# A Nanobody on the Helical Face of a DUF1330 Protein

The surface covered by this binder was a largely helical patch on a DUF1330 domain-containing protein from Pseudomonas. It was rich in alanines, interspersed with larger hydrophobic side chains and a few polar and acidic ones.

Target sequence: MGCAYVVGHFSVKDERKWEAYRAQVPATIDAFGGMIVFRGEKVRDLAGGCSEEGVVVIKFPDIEALNNWNASAMYQALIPLRQEASVMTLTAYQE

Starting nanobody: QVQLQESGGGLVQAGGSLRLSCAASGRTFSIYFMGWFRQAPGKEREFVAAIFSINDFKYDADSVKGRFAISRDNAKNTVYLQMNSLKPEDTAVYYCAAIGITRRGGRGSAKEYWGQGTQVTVSS

Predicted complex (target, then binder):
Amino acid sequence: MGCAYVVGHFSVKDERKWEAYRAQVPATIDAFGGMIVFRGEKVRDLAGGCSEEGVVVIKFPDIEALNNWNASAMYQALIPLRQEASVMTLTAYQE
Amino acid sequence: QVQLQESGGGLVQAGGSLRLSCAASGRTFSIYFMGWFRQAPGKEREFVAAIFSINDFKYDADSVKGRFAISRDNAKNTVYLQMNSLKPEDTAVYYCAAIGITRRGGRGSAKEYWGQGTQVTVSS
């Protein structure tokens, strides 16, 4: 049983809405046994390119927990706010 | 096990008001989220309004902003949706959802619960 990860690359469009979104997301992650394990700003591309300026990595105990978090009413309710606040891609990975 | 019981739906004329209730009952646990979604015939279920436990953060969809207000009675584990200035476009089945945490062995396990839905019909 391997851990699962969400990698999000984002750029902020609206700082106030971004702060509101970011304030609520940790509780949604915690509800499904997850945690934020990294947040960062892009310094430069070393090979290839990613257009977004920020990154977040979220760890879940397994892929089922990740899927349940993503599909949950609690997280789904935040998606419109996320979309107004940012340009973001979220990609799921499994160990 | 948690049960959600919705009430307050019905038929109302445009411009009118309704108040929906959703009561959570069952075994004791921490509720992280309670909220309302709706589904009109032929459409996808959509978010309406919710309360998150962190700082009692309330968030409403743009389509209902200024017309609907969500509130909570912590003592009763009940949320309310006050719906004012109702429009025919608000016609839908309204569902209550909750996320509860059951802690065993020091680790939380989230469970998601849905009510059976209550019909709101707004006539012109």

All structures and binding outcomes here came from computation, and nothing was measured. Residues are numbered sequentially along each chain, not by an antibody scheme. Each step changed the working design, meaning the best nanobody so far, usually within its complementarity-determining regions (CDRs).

## The aromatic contacts and the base of CDR3

Relative to the starting design, p.Phe33Leu/p.Phe57Tyr/p.Glu112Ile made the predicted interaction far weaker. Originally, binder Phe33 lay against target Ala73, Met74 and Ala77, binder Phe57 covered target Ala20, Gln24 and Leu81, and binder Glu112 hydrogen-bonded to the backbone of target Ala73. The variant could not be placed reliably, and no single change could be blamed.

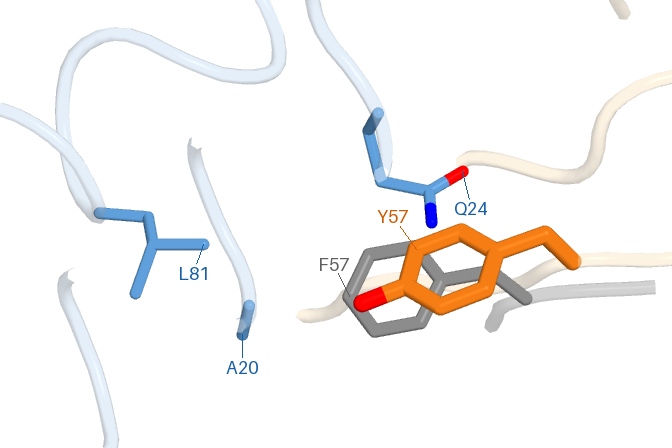
The change p.Phe57Tyr, with the old side chain gray, the new one orange, and target Ala20, Gln24 and Leu81 blue. Each close-up shows one of several predicted models, with close polar atoms joined by dashes; the discussion ignores those that don't recur across predictions.

The combination p.Phe33Leu/p.Phe57Trp/p.Ile99Gln left the nanobody a much weaker predicted binder. It altered the same aromatic positions and put a polar amide where binder Ile99 had touched target Met74. With no dependable model of the complex, their separate effects remained unknown.

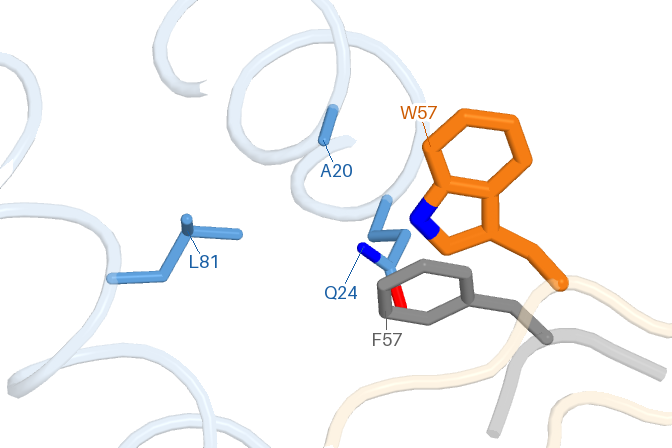
The change p.Phe57Trp beside target Ala20, Gln24 and Leu81.

The prediction for p.Ile54Tyr/p.Ile99Thr/p.Glu112Arg was worse binding. A bulky ring replaced binder Ile54, which had rested on target Ala27, while binder position 99 shrank and position 112 reversed its charge. The new contacts were uncertain, and the starting design was kept.

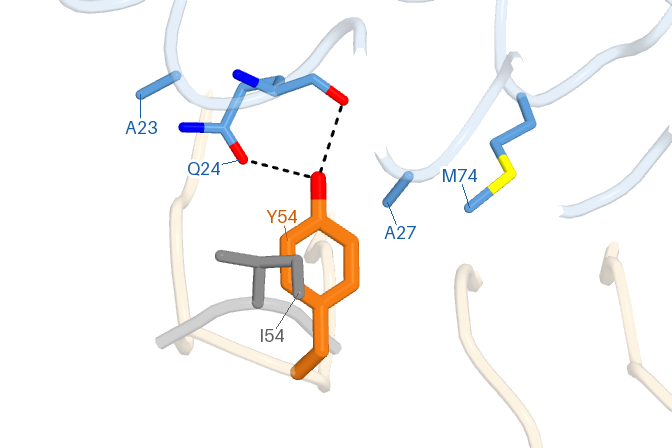
The change p.Ile54Tyr with target Ala23, Gln24, Ala27 and Met74.

## Along the CDR3 loop

With p.Arg107Met, the nanobody was expected to bind about as tightly as before. Its arginine had only grazed target Gly33 and Pro61, and methionine still brushed Gly33. The positive charge apparently mattered little at this edge, and the change was not kept.

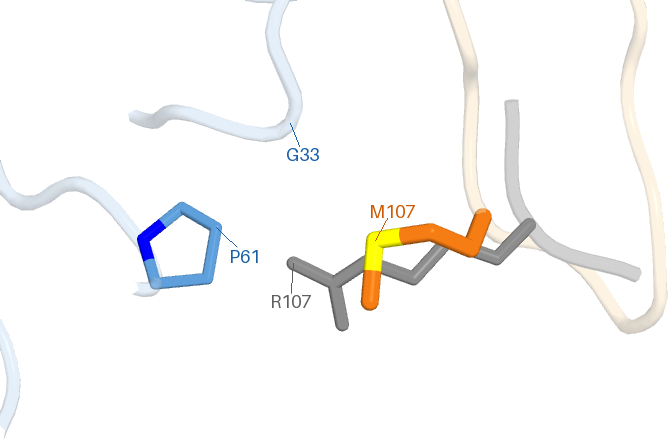
The change p.Arg107Met near target Gly33 and Pro61.

Compared with the working design, p.Arg107Ser/p.Ala110Ile/p.Glu112Asn greatly weakened the modelled interaction. Binder Ala110 had nestled against target Ala31 and Phe32, sharing a backbone hydrogen bond with the former. Isoleucine may have crowded that approach, but binder Glu112 was lost too, and no trustworthy arrangement emerged.

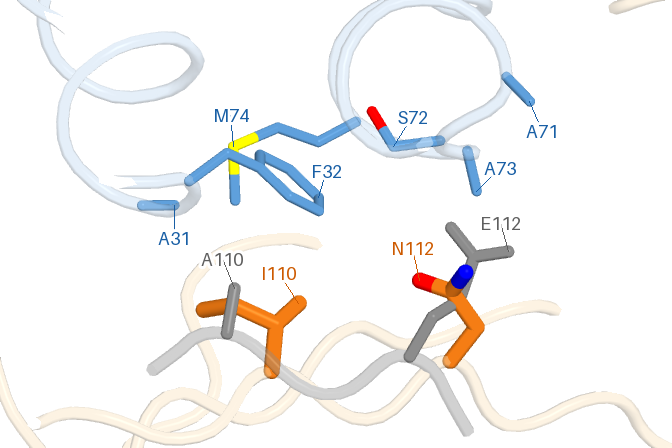
The changes p.Ala110Ile/p.Glu112Asn with target Ala31, Phe32, Ser72 and Ala73.

The change p.Gly100Glu left the nanobody a stronger predicted binder and entered the working design. Neither residue made steady contact with the target. Elsewhere, binder Tyr32 gained a hydrogen bond to target Gln24, and binder Tyr59 and Ile101 reached target Pro80 and Met74, respectively. Binder Ile54 and Glu112 lost their respective contacts with target Ala27 and Ser72. Replacing a flexible glycine may have steadied the loop and shifted its surroundings.

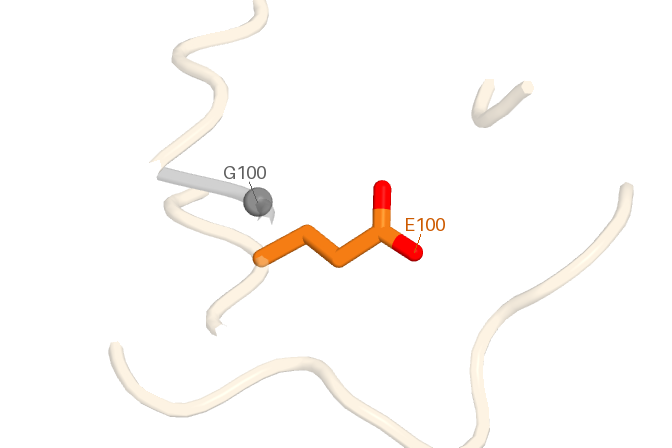
The change p.Gly100Glu, with no target residue close enough to be drawn.

## Side chains facing the helices

According to the prediction, p.Phe57His made binding far worse. The phenyl ring had covered target Ala20, Gln24 and Leu81, whereas the histidine variant had no reliable placement. A smaller, more polar ring probably suited this mostly hydrophobic site poorly.

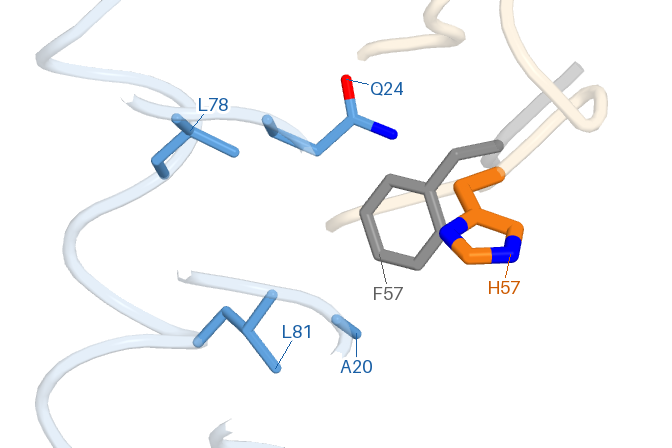
The change p.Phe57His among target Ala20, Gln24, Leu78 and Leu81.

With p.Glu112Leu, the nanobody was expected to bind much less tightly. Glutamate had accepted a hydrogen bond from the backbone of target Ala73, which a leucine side chain cannot do. Although the variant's position was uncertain, this isolated change suggested that the carboxylate served as an anchor.

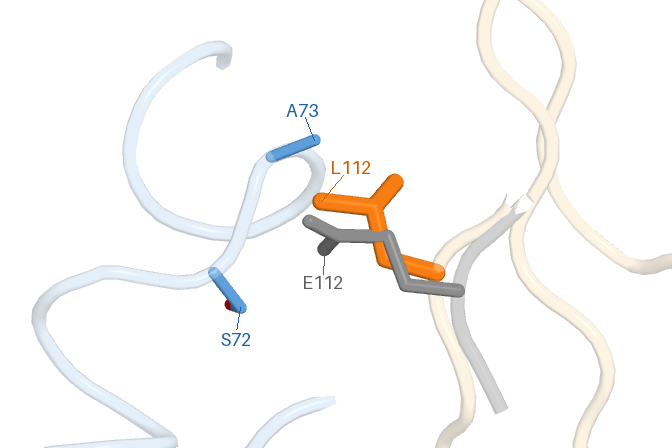
The p.Glu112Leu variant laid onto the earlier design's pose, beside target Ser72 and Ala73.

Against the working design, p.Tyr32Leu/p.Phe57Tyr/p.Gly108Met made the computed interaction far weaker. Binder Tyr32 had bonded to target Gln24 and leaned on target Ala27 and Met74, while binder Gly108 had skimmed target Asp30 through Gly33. Lost hydrogen bonding, added bulk or the new hydroxyl at binder position 57 could each have contributed, but the model was too uncertain to tell.

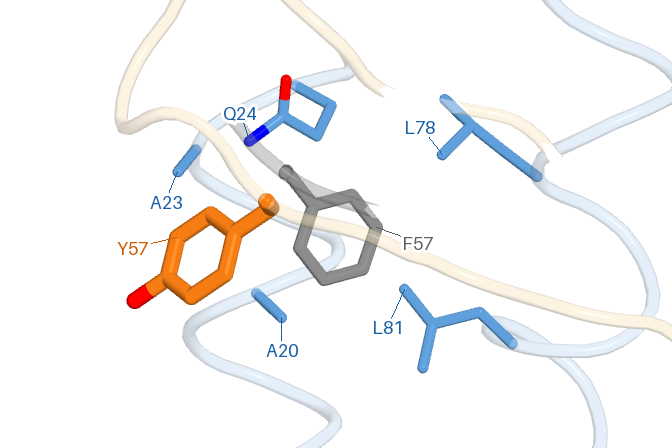
The change p.Phe57Tyr with target Ala20, Ala23, Gln24, Leu78 and Leu81.

The change p.Phe33Val left a much weaker binder in the prediction. Phenylalanine had spanned target Ala73, Met74 and Ala77, and the valine variant found no convincing fit. Alanines leave shallow spaces on a helix that a broad ring can cover, and valine was probably too short to do so.

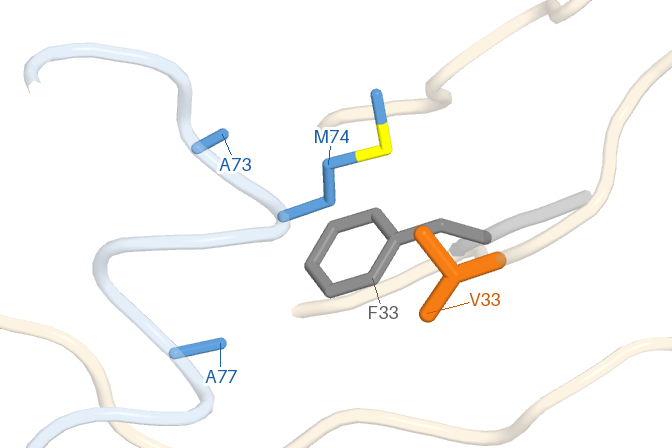
The p.Phe33Val variant laid onto the earlier design's pose, with target Ala73, Met74 and Ala77.

The prediction for p.Ile99Thr was far better binding, and the change was carried forward. Both side chains lay against target Met74, so the contacts did not explain the gain. The same change had earlier belonged to an unfavorable combination, a reminder that a group's outcome need not apply to each member.

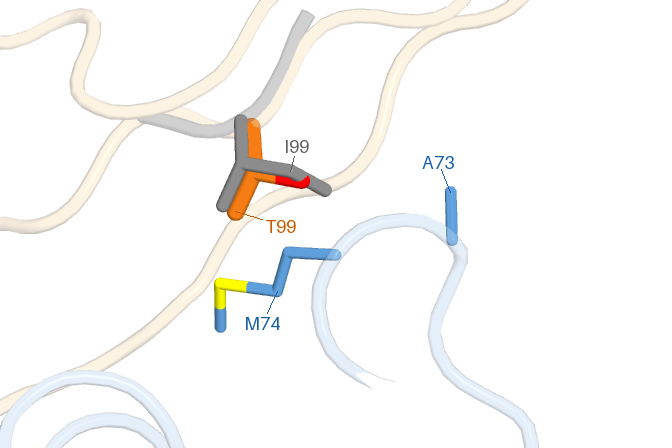
The change p.Ile99Thr beside target Ala73 and Met74.

## The rim around target Asp30 and Ala31

With p.Ser109Arg, binding was expected to stay about as tight. Serine had scarcely reached target Ala31, whereas arginine formed a backbone-to-backbone hydrogen bond with it. This bond, which did not involve the charged side chain, brought no evident benefit, and serine stayed.

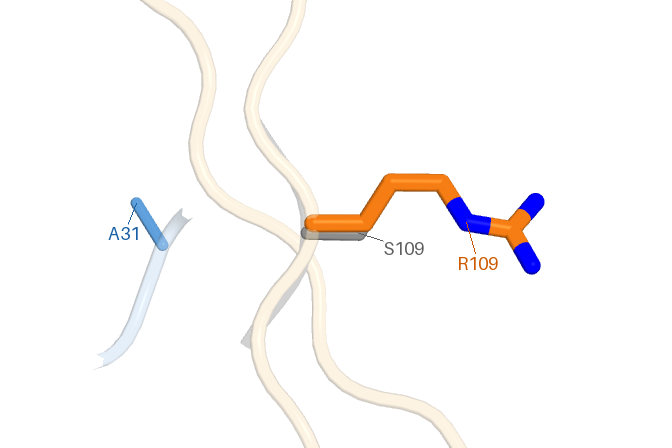
The change p.Ser109Arg near target Ala31.

Relative to the working design, p.Gly108Ala made the predicted interaction neither clearly stronger nor weaker. Alanine settled against target Asp30, which glycine had only brushed, but binder Ile54 lost its packing against target Gln24. The two effects may have offset each other, and glycine was retained.

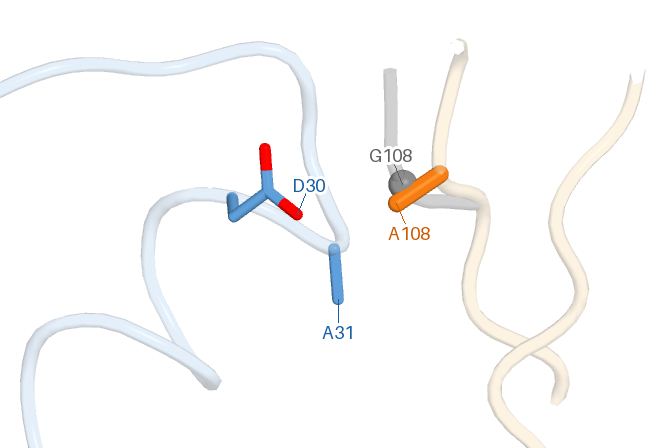
The change p.Gly108Ala with target Asp30 and Ala31.

The combination p.Phe33Asp/p.Ala110Val/p.Glu112Gly left a far weaker predicted binder. It replaced a hydrophobic ring with a charge, added bulk beside target Ala31 and Phe32, and removed the side chain bonded to target Ala73. Each was a plausible liability, though the complex could not be modelled with confidence.

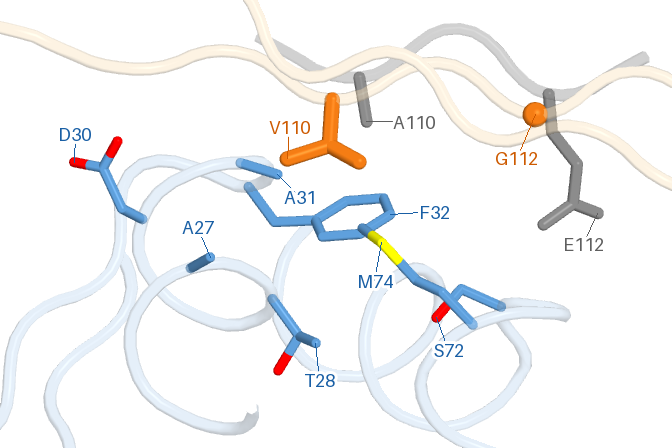
The changes p.Ala110Val/p.Glu112Gly laid onto the earlier design's pose, near target Ala31, Phe32, Ser72 and Met74.

By prediction, p.Arg103Tyr made little difference to binding. Arginine had formed a salt bridge with target Asp30, which tyrosine hardly touched. Ion pairs at an interface edge often contribute little because water competes for both charges, and that may have applied here. Arginine remained.

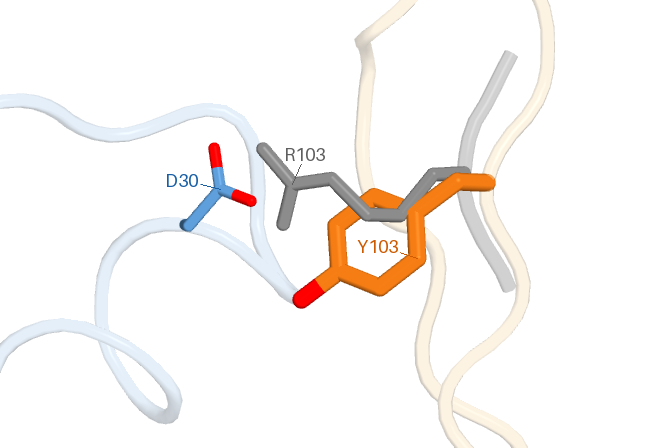
The change p.Arg103Tyr beside target Asp30.

## CDR1 and CDR2 over target Gln24 and Leu81

With p.Tyr32Trp/p.Tyr59Trp/p.Arg103Met, the nanobody was expected to bind less tightly. Binder Tyr32 by then hydrogen-bonded to both the backbone and side chain of target Gln24. Tryptophan lost those bonds and the contact with target Met74, keeping only target Ala27. Binder Ile54 also lost its packing against target Gln24.

Binder Tyr59 had lain on target Pro80 and Leu81, bonding to the latter's backbone and to target Glu84. Tryptophan there touched target Lys17, Leu81 and Glu84 without hydrogen bonds. Methionine at binder position 103 gave up the salt bridge and made no steady contact. The missing tyrosine hydroxyls offered a likely explanation, but neither was tested alone.

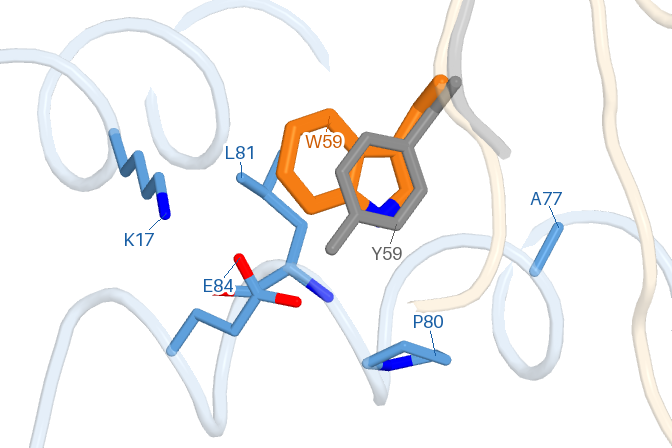
The change p.Tyr59Trp among target Lys17, Ala77, Pro80, Leu81 and Glu84.

Compared with the working design, p.Phe57Tyr alone weakened the modelled interaction. Both rings covered target Ala20, Gln24 and Leu81, so the contacts gave no direct explanation. Together with the histidine result, this suggested that added polarity was unwelcome there.

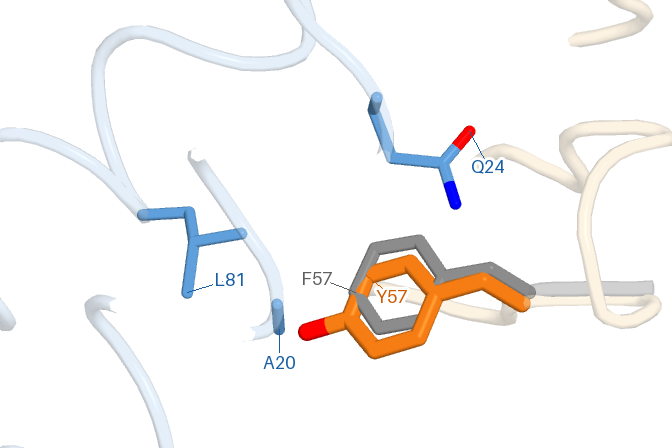
The change p.Phe57Tyr against target Ala20, Gln24 and Leu81.

The change p.Ile54Phe left the nanobody a weaker predicted binder. Isoleucine had rested against target Gln24 and bonded to it through its own backbone, whereas phenylalanine held no steady contact. Binder Tyr32 also lost its bond to that glutamine's backbone, suggesting that the larger ring disturbed a shared network.

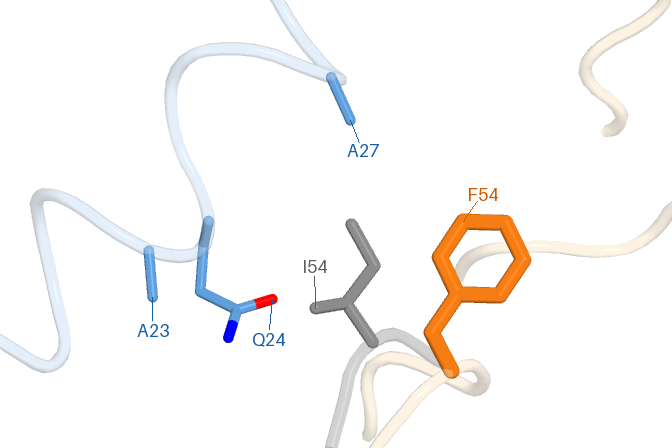
The change p.Ile54Phe near target Ala23, Gln24 and Ala27.

## CDR3 around target Met74

The prediction for p.Thr99Met/p.Ile101Leu/p.Ser109Phe was better binding, and all three changes were kept. Binder Met99 retained the contact with target Met74 and added target Ala73. Binder Leu101 kept target Ala31 and Met74 and added target Ala27. Binder Phe109, like serine, only grazed target Ala31. Broader hydrophobic packing across the helices plausibly helped, although no change was isolated.

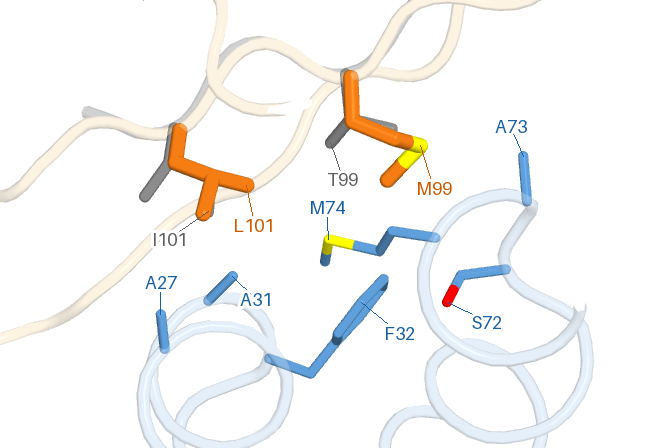
The changes p.Thr99Met/p.Ile101Leu with target Ala27, Ala31, Ala73 and Met74.

## The interface as a whole

That step produced the best design overall, which carried p.Ile99Met/p.Gly100Glu/p.Ile101Leu/p.Ser109Phe and was predicted to bind far better than the start, with a confidently modelled interface.

Final nanobody: QVQLQESGGGLVQAGGSLRLSCAASGRTFSIYFMGWFRQAPGKEREFVAAIFSINDFKYDADSVKGRFAISRDNAKNTVYLQMNSLKPEDTAVYYCAAMELTRRGGRGFAKEYWGQGTQVTVSS

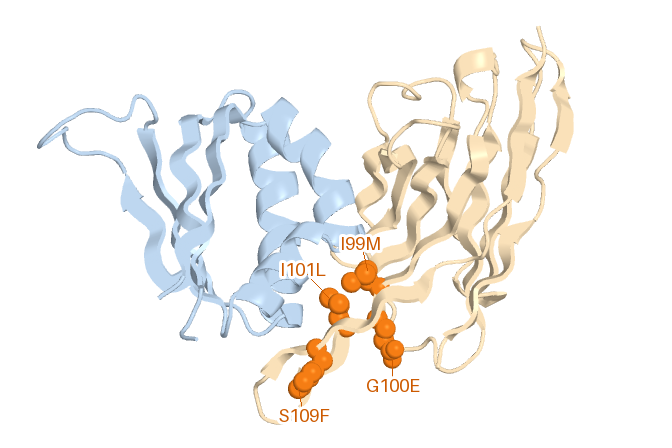
The final complex, with the target pale blue, the binder pale orange, and side chains that differ from the start as orange spheres.

The predictions favored phenylalanine at binder position 33, over target Ala73, Met74 and Ala77, and at binder position 57, over target Ala20, Gln24 and Leu81. Among polar contacts, they favored binder Glu112 at the backbone of target Ala73 and, on evidence from combined changes only, binder Tyr32 and Tyr59 as partners for target Gln24 and Glu84, respectively. Isoleucine was preferred to an aromatic ring at binder position 54.

In the binder's CDR3, glutamate was favored over glycine at position 100, apparently indirectly. Threonine was much preferred to isoleucine at position 99, and Met99 with Leu101 and Phe109 did better still. Positions 103, 107, 108 and 109 tolerated the single changes tried.

The binder changes to avoid, by these predictions, were shrinking Phe33, making Phe57 more polar, removing the Glu112 carboxylate and enlarging Ile54. Less certainly, they also argued against replacing Tyr32 or Tyr59, or adding bulk at Ala110, where the binder's backbone met the target's.